# Mutating an antibody Fv against a Bacillaceae SCP2 domain-containing protein

The target was an SCP2 domain-containing protein from Bacillaceae, and the sequence used may represent just one of its domains. The site was a mostly helical surface bordered by loops.

Target sequence: MDLDFFAEKMNNAHFIQPLLPNENLRIEFFVKNINKKSTLVLQKGNCHISSDDEFFHVQIIGEEKHFQDCFHSPIRLLQLVKLGAMEAKGSFRNILRIESLIQLCK

Starting antibody Fv: VH: QVQLQQSGPRLVRPSQTLSLTCAISGDSVNTDLIAWSWIRQSPSRGLEWLGRTVYYYEWYNDYAVSVKSRITVNPDTSRNQFTLQLNSVTPEDTALYYCARDRTLAGVIVIWGQGTLVTVSS VL: QSALTQPASVSGSPGQSITISCTGTSSDIGASNFVSWYQQHPDKAPKVLLYEVSERASGVSSRFSGSKSGNTASLTISGLQAEDQADYHCSSDTDSDIEVFGGGTKLTVL

In silico complex, binder last:
Amino acid sequence: MDLDFFAEKMNNAHFIQPLLPNENLRIEFFVKNINKKSTLVLQKGNCHISSDDEFFHVQIIGEEKHFQDCFHSPIRLLQLVKLGAMEAKGSFRNILRIESLIQLCK
Amino acid sequence: QVQLQQSGPRLVRPSQTLSLTCAISGDSVNTDLIAWSWIRQSPSRGLEWLGRTVYYYEWYNDYAVSVKSRITVNPDTSRNQFTLQLNSVTPEDTALYYCARDRTLAGVIVIWGQGTLVTVSS
Amino acid sequence: QSALTQPASVSGSPGQSITISCTGTSSDIGASNFVSWYQQHPDKAPKVLLYEVSERASGVSSRFSGSKSGNTASLTISGLQAEDQADYHCSSDTDSDIEVFGGGTKLTVL
Repeated sequence: MDLDFFAEKMNNAHFIQPLLPNENLRIEFFVKNINKKSTLVLQKGNCHISSDDEFFHVQIIGEEKHFQDCFHSPIRLLQLVKLGAMEAKGSFRNILRIESLIQLCK
Repeated sequence: QVQLQQSGPRLVRPSQTLSLTCAISGDSVNTDLIAWSWIRQSPSRGLEWLGRTVYYYEWYNDYAVSVKSRITVNPDTSRNQFTLQLNSVTPEDTALYYCARDRTLAGVIVIWGQGTLVTVSS
Repeated sequence: QSALTQPASVSGSPGQSITISCTGTSSDIGASNFVSWYQQHPDKAPKVLLYEVSERASGVSSRFSGSKSGNTASLTISGLQAEDQADYHCSSDTDSDIEVFGGGTKLTVL
């Protein structure tokens, strides 16, 4: 999982811009088997990785192998959550937003 | 073209259950990521969202805090409709009730039923 | 008591701009990307104008615009017209999946 590449792709893809939020949407990715946390900030024209752990709207938790599936296979985030392979915490609309953006970047 | 047709009683006695039905044409109640909501409107409280049901791999329900202990919203795929049940009603539940189709990803209510005025009194 | 506070009424003359405020808390307006505005004429269901703070619904005039600052969302109507006379409602889908409405604002076109 390369969140810097993901952010760059979203910033440069014109077809993705209508799905990016006008207000910051903050998503913490917690890769629990290596104890690594990264925060992705989504905003039109300014998607980036933050080391600021001030807060998040969504937290996505899983093992490295499931993050690979989430970003690089046809399986969708909420399918992985339903199977018990990953967890997603936050409002449903915000979780759907990040799921849709991940799918569009595949 | 999606249309919503409401049905149900217009008069309910206090302490009884208010039950309303919203029939859907032009769409399916289990269409992925479409939320089906109930909203009511009264002069004293204005518009008040009550709850919704939405299908995406499984059914999700959300309910307003003020009614959470008394409300159920049920989809019915065989009849292509969804229902509101509000238990233990009081005169304060008197309102114009709307069902609505909510585009879940956008968070916007575009299509509304015709409205049903429900009076709760003896 | 509505969860979101709107002025009870506003007025303006044709051609002027008016702004309707919608104030809540950090959990319902401040943190939310899902603020919407609805127009309601007498005896009709509400009609969506704006969603996601500033996005216009299909067929809605560019005279309608939206913004948010802190815990206050705003609807601005420029070039006011007689048909704009209606009730206006704000709503937000909060960070706990609960939707809340403002109390509504009656706009009078003078």

Each effect below comes from a computed assessment of a predicted structure, and none was confirmed by experiment. Antibody residues are labelled heavy or light and numbered sequentially along each chain, without an antibody numbering scheme.

In the starting model, heavy CDR2 lay against target Leu78, Phe92 and Leu96, while heavy CDR3 and the light chain met around target Arg93. This design served as the first lead.

## Heavy glycine 107 to arginine

The mutant with heavy glycine 107 changed to arginine looked like a far worse binder than the current lead in the prediction. Heavy Gly107 had just grazed target Arg93, and the mutant could not be placed with confidence. A long, positive side chain may have been repelled by that arginine. The starting design remained the lead.

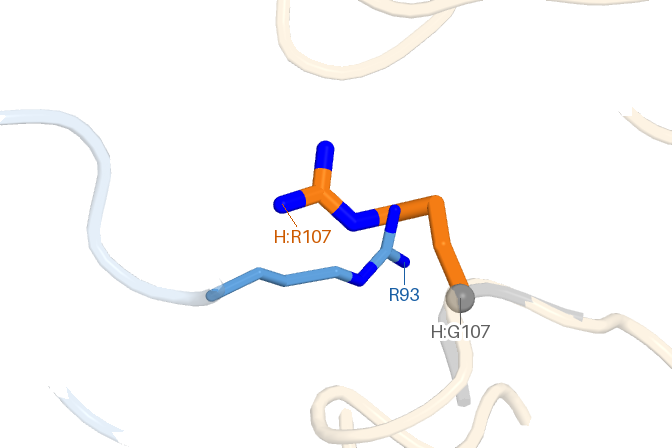
Heavy glycine 107 to arginine is overlaid on the earlier pose beside target Arg93, with the old residue gray, the new one orange and the target blue. Each close-up shows one of several predicted models, with close polar atoms joined by dashes; only those that persist from model to model count as bonds in the text.

## Heavy threonine 104 to aspartate

With heavy threonine 104 changed to aspartate, predicted binding was essentially unaffected. The threonine had rested against target Phe92 and Arg93 and made a backbone hydrogen bond to Arg93. The aspartate found no steady partner despite its complementary charge. As the pose shifted, heavy Tyr56 traded target Leu78, Phe92 and Glu99 for Ser100, and heavy Tyr57 reached target Arg76, perhaps offsetting the losses. The mutation was not kept.

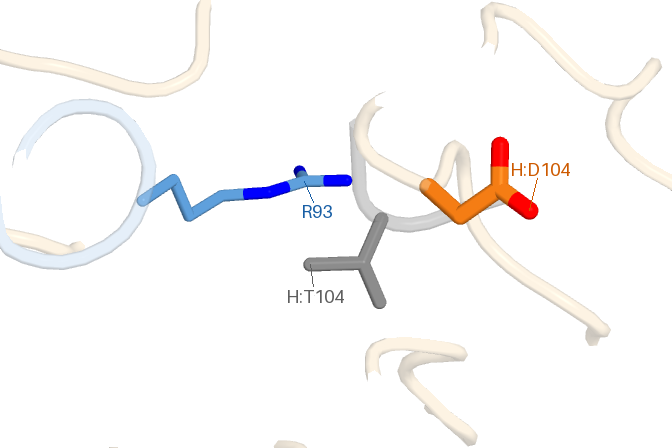
Heavy threonine 104 to aspartate is shown in the new pose with target Arg93.

## Heavy tyrosine 60 to phenylalanine, aspartate 102 to tyrosine and valine 108 to glutamate

Taking on heavy tyrosine 60 to phenylalanine, aspartate 102 to tyrosine and valine 108 to glutamate resulted in a predicted loss of binding. Heavy Tyr60 had touched target Phe92, heavy Asp102 had formed a salt bridge with target Arg93, and heavy Val108 had made no consistent contact. No reliable pose emerged. Removing the salt bridge was a plausible cause, but the three effects could not be separated, and the set was dropped.

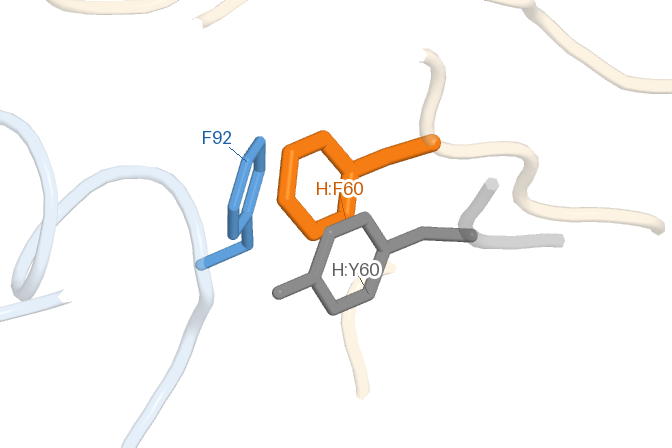
Heavy tyrosine 60 to phenylalanine is shown with target Phe92.

## Heavy valine 54 to leucine, light serine 32 to tyrosine and light asparagine 33 to aspartate

The sequence containing heavy valine 54 to leucine, light serine 32 to tyrosine and light asparagine 33 to aspartate was predicted to bind more tightly. Light Tyr32 reached target Ser91, where the smaller serine had lacked a steady contact. Heavy Leu54 only brushed target Phe92 and Leu96, whereas the valine had packed against Phe92. Light Asp33 lost the asparagine's hydrogen bond to the backbone of target Glu23.

The pose also moved, giving heavy Glu58 salt bridges with target Arg76 and Lys82 while heavy Tyr56 lost several contacts. The gain may have come from the added ring or the new seating, so no single mutation earned the credit. All three were carried forward in the new lead.

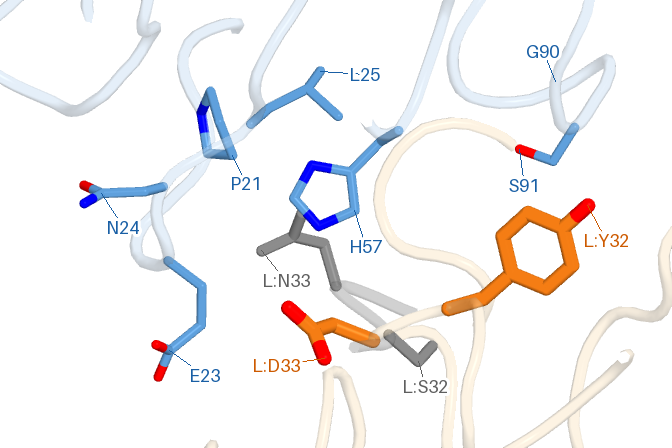
Light serine 32 to tyrosine and asparagine 33 to aspartate are shown with target residues including Glu23, Gly90 and Ser91.

## Heavy tyrosine 57 to lysine

There was reason to expect that heavy tyrosine 57 to lysine made binding much weaker. In the current lead, the ring lay against target Arg76 and Gln103, but the mutant had no dependable pose. An aromatic ring can lie along an arginine, whereas lysine probably brought repulsion while removing that flat surface. The tyrosine stayed.

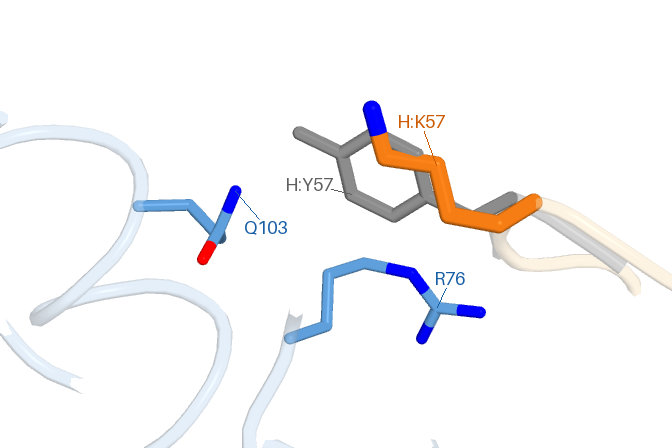
Heavy tyrosine 57 to lysine is overlaid on the earlier pose with target Arg76 and Gln103.

## Heavy leucine 105 to arginine, alanine 106 to glutamine and glycine 107 to tyrosine

With heavy leucine 105 to arginine, alanine 106 to glutamine and glycine 107 to tyrosine in place, the modelled target was held about equally tightly. In a shifted pose, heavy Arg105 kept the leucine's contact with target Leu96, lost those with Arg97 and hydrogen-bonded to Ser100. Heavy Gln106, like the alanine, had no steady partner. Heavy Tyr107 leaned on target Arg93, suggesting that an uncharged bulky residue could fit there, at least in this combination. The lead did not change.

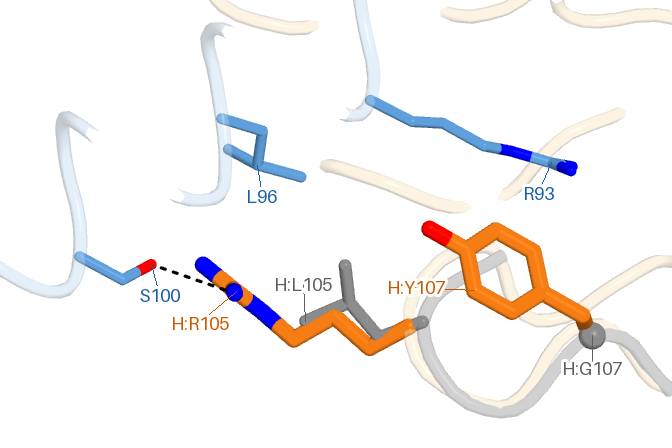
Heavy leucine 105 to arginine and glycine 107 to tyrosine are shown with target Arg93, Leu96 and Ser100.

## Heavy tyrosine 57 to glutamine, heavy leucine 105 to serine and light glutamate 55 to serine

The mutant combining heavy tyrosine 57 to glutamine, heavy leucine 105 to serine and light glutamate 55 to serine looked like a far worse binder when modelled. All three original residues had touched the target: the tyrosine at Arg76 and Gln103, the leucine at Leu96 and Arg97, and the glutamate through a hydrogen bond to Asn22. Shrinking them together probably removed too much contact surface, although the pose was too uncertain to check this. None was kept.

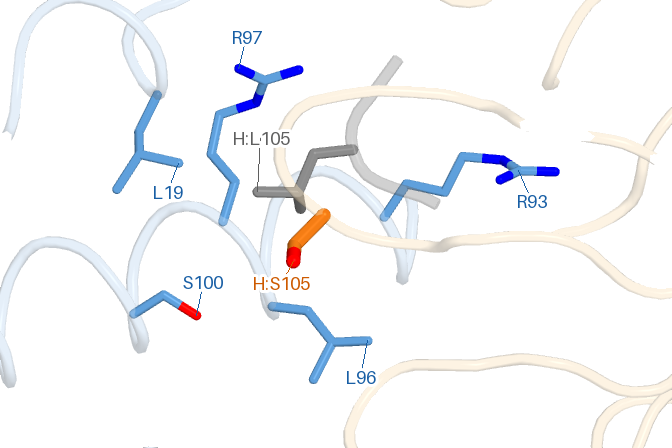
Heavy leucine 105 to serine is shown with target Leu19, Arg93, Leu96, Arg97 and Ser100.

## Heavy aspartate 102 to glutamine, threonine 104 to aspartate and glycine 107 to lysine

In the case of heavy aspartate 102 to glutamine, threonine 104 to aspartate and glycine 107 to lysine, predicted binding suffered. The salt bridge to target Arg93 passed from heavy position 102 to heavy Asp104, but heavy Lys107 put a positive charge against that same arginine. The pose shifted, separating heavy Glu58 from target Arg76 and heavy Leu105 from target Arg97. Repulsion and these losses may have outweighed the replacement bridge. The set was discarded.

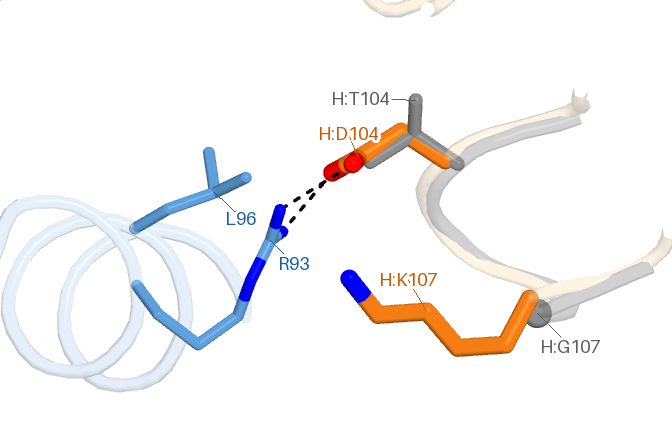
Heavy threonine 104 to aspartate and glycine 107 to lysine are shown with target Arg93 and Leu96.

## Heavy leucine 105 to phenylalanine

Taking on heavy leucine 105 to phenylalanine produced no real change in computed binding. The new residue preserved the contacts with target Leu96 and Arg97, including the backbone hydrogen bond, and also reached Leu19 and Ser100. Light Glu99 gained a salt bridge with target Arg93. The added contacts did not explain the flat result, and the lead kept its leucine.

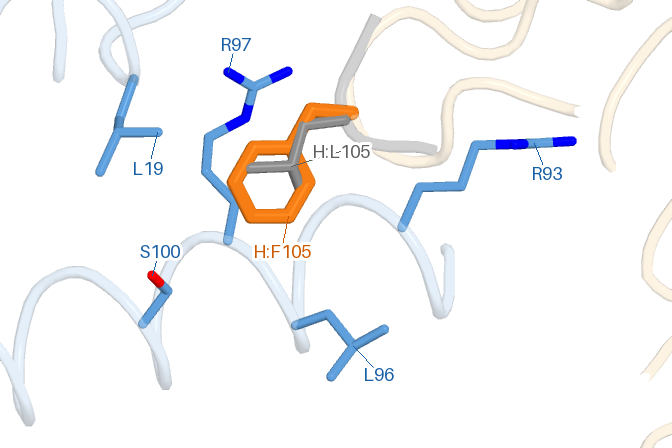
Heavy leucine 105 to phenylalanine is shown with target Leu19, Arg93, Leu96, Arg97 and Ser100.

## Heavy tyrosine 56 to lysine

The sequence containing heavy tyrosine 56 to lysine was predicted to bind far more loosely. The tyrosine had covered target Leu96 and Ser100, and no convincing arrangement was found for the mutant. A flexible, charged side chain was probably a poor substitute for a broad ring on this partly hydrophobic helical surface. The lead stood.

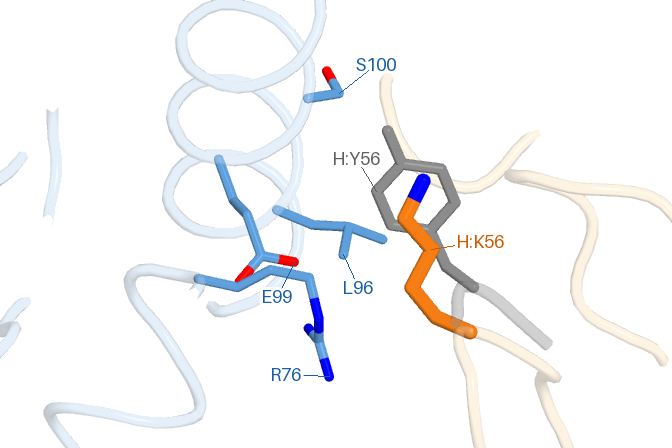
Heavy tyrosine 56 to lysine is overlaid on the earlier pose with target Arg76, Leu96, Glu99 and Ser100.

## Heavy tyrosine 56 to valine, heavy tyrosine 57 to arginine and light glutamate 52 to tyrosine

There was reason to expect much weaker binding from heavy tyrosine 56 to valine, heavy tyrosine 57 to arginine and light glutamate 52 to tyrosine. The two original rings had spanned target Leu96, Ser100, Arg76 and Gln103, while the glutamate had skimmed target Asn22 and Arg97. The mutant's placement was uncertain. Losing both rings was a likely cause, in keeping with the single lysine mutants, and the set was not retained.

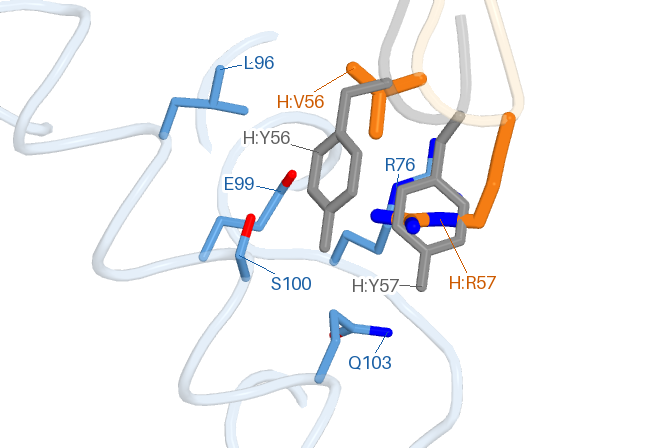
Heavy tyrosine 56 to valine and tyrosine 57 to arginine are shown with target Arg76, Leu96, Glu99, Ser100 and Gln103.

## Heavy glycine 107 to arginine in the current lead

With heavy glycine 107 to arginine applied to the current lead, the modelled target was held more weakly. The arginine grazed target Pro18 in place of the glycine's slight contact with Arg93. Heavy Glu58 lost its bridge to target Arg76, and heavy Leu105 its backbone hydrogen bond to target Arg97. Failure in both backgrounds suggested that positive charge was unwelcome here, and the glycine stayed.

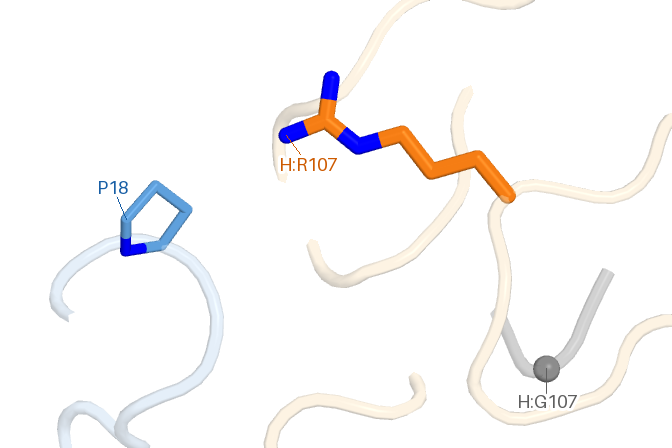
Heavy glycine 107 to arginine is shown in the new pose with target Pro18.

## Heavy aspartate 102 to glutamate

The heavy aspartate 102 to glutamate mutant looked like a better binder than the current lead in the prediction. Glutamate kept the charge and added a methylene group, yet it made no steady contact where aspartate had bridged to target Arg93. The antibody shifted, bringing heavy Arg52, Leu54 and Tyr56 against target Arg93, Phe92 and Leu78, respectively, while contacts with target Arg76 were lost. This exchange did not clearly explain the gain. The mutant became the current lead.

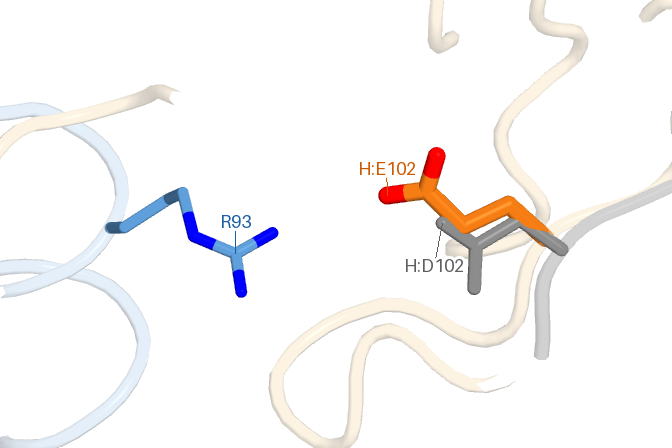
Heavy aspartate 102 to glutamate is shown in the new pose with target Arg93.

## Heavy arginine 52 to glutamate

As for heavy arginine 52 to glutamate, predicted binding was largely unaffected. A like-charge pairing with target Arg93 became a salt bridge, which would ordinarily seem helpful. However, heavy Leu105 lost a backbone hydrogen bond to target Arg93, and light Asp93 lost a bridge to target Arg97, possibly cancelling the benefit. The mutation was not carried forward.

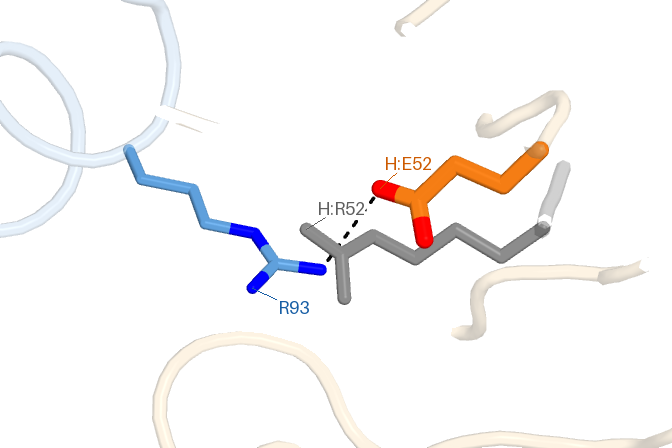
Heavy arginine 52 to glutamate is shown with target Arg93.

## Heavy tyrosine 57 to arginine

Taking on heavy tyrosine 57 to arginine led to a computed loss of binding. In the current lead, the tyrosine lay against target Leu78, Gln79 and Lys82. In the mutant's altered pose, the arginine met target Gln103 and the like-charged Arg76. Salt bridges formed elsewhere, but they apparently could not make up for the repulsion and the missing ring. The lead kept its tyrosine.

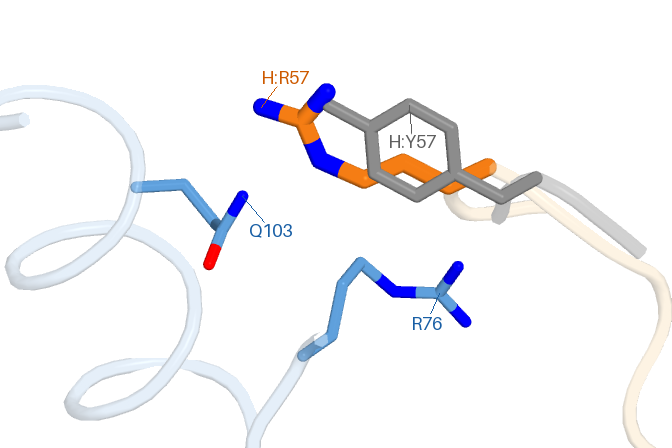
Heavy tyrosine 57 to arginine is shown in the new pose with target Arg76 and Gln103.

## Heavy arginine 103 to glutamate

The sequence containing heavy arginine 103 to glutamate was predicted to bind far more tightly. The arginine had no steady target contact, and the glutamate only brushed target Arg93, so direct contact explained little. The pose shifted, moving heavy Tyr56 from target Leu78 to Ser100 and heavy Tyr57 onto target Arg76 and Gln103. Because charges act at a distance, the reversal may have made the loop a better match for target Arg93 and Arg97. The mutation was kept.

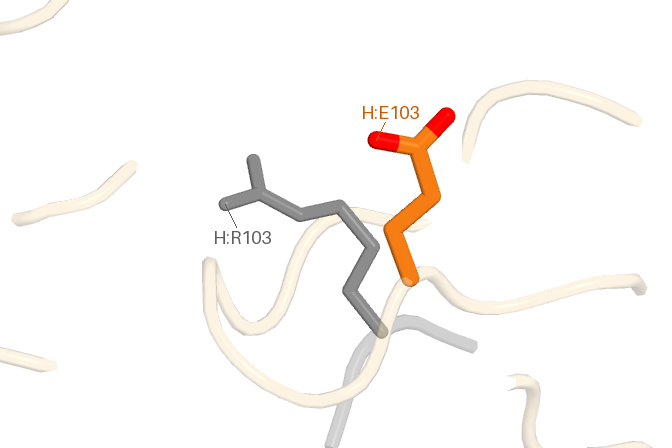
Heavy arginine 103 to glutamate is shown in the new pose, with no target residue near enough to be drawn.

## The resulting design

The best design overall combined heavy valine 54 to leucine, aspartate 102 to glutamate and arginine 103 to glutamate with light serine 32 to tyrosine and asparagine 33 to aspartate. It was predicted to bind far better than the start, with a confidently modelled interface.

Final sequence: VH: QVQLQQSGPRLVRPSQTLSLTCAISGDSVNTDLIAWSWIRQSPSRGLEWLGRTLYYYEWYNDYAVSVKSRITVNPDTSRNQFTLQLNSVTPEDTALYYCAREETLAGVIVIWGQGTLVTVSS VL: QSALTQPASVSGSPGQSITISCTGTSSDIGAYDFVSWYQQHPDKAPKVLLYEVSERASGVSSRFSGSKSGNTASLTISGLQAEDQADYHCSSDTDSDIEVFGGGTKLTVL

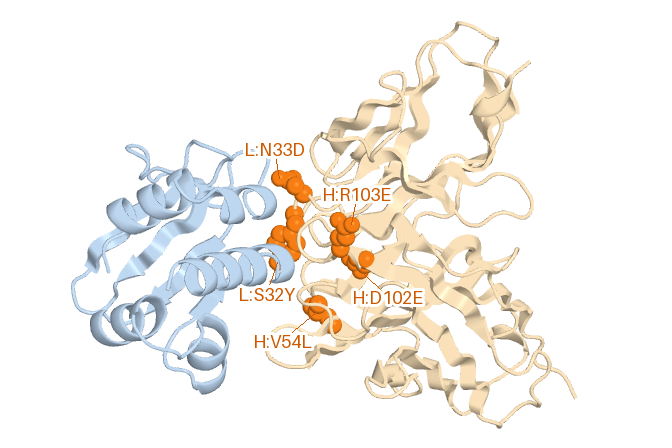
The whole final complex is shown with the target pale blue, the antibody pale orange and the side chains that differ from the start as orange spheres.

## What this target wanted from a binder

The predictions favored an acidic surface facing the target's arginines. In the final model, heavy Glu102, light Asp93 and light Glu99 bridged to target Arg93, light Glu52 to target Arg97, and heavy Glu58 to target Arg76. Placement mattered: glutamate helped at heavy 102 and especially heavy 103, whereas an acid introduced alone at heavy 52 or 104 made little difference.

They also favored keeping heavy Tyr56 against target Glu99 and Ser100, and heavy Tyr57 against target Arg76 and Gln103. Heavy 105 appeared to need a side chain large enough to reach target Leu96, with leucine and phenylalanine about equal. Heavy Tyr60 and light Tyr32 and Phe34 added aromatic packing along target Gly90 to Asn94, although none was tested alone.

The predictions argued against replacing heavy Tyr56 or Tyr57, particularly with a basic residue, and against positive charge at heavy 107. Both combinations that removed the acid at heavy 102 also lost predicted binding, making that charge a sensible one to preserve.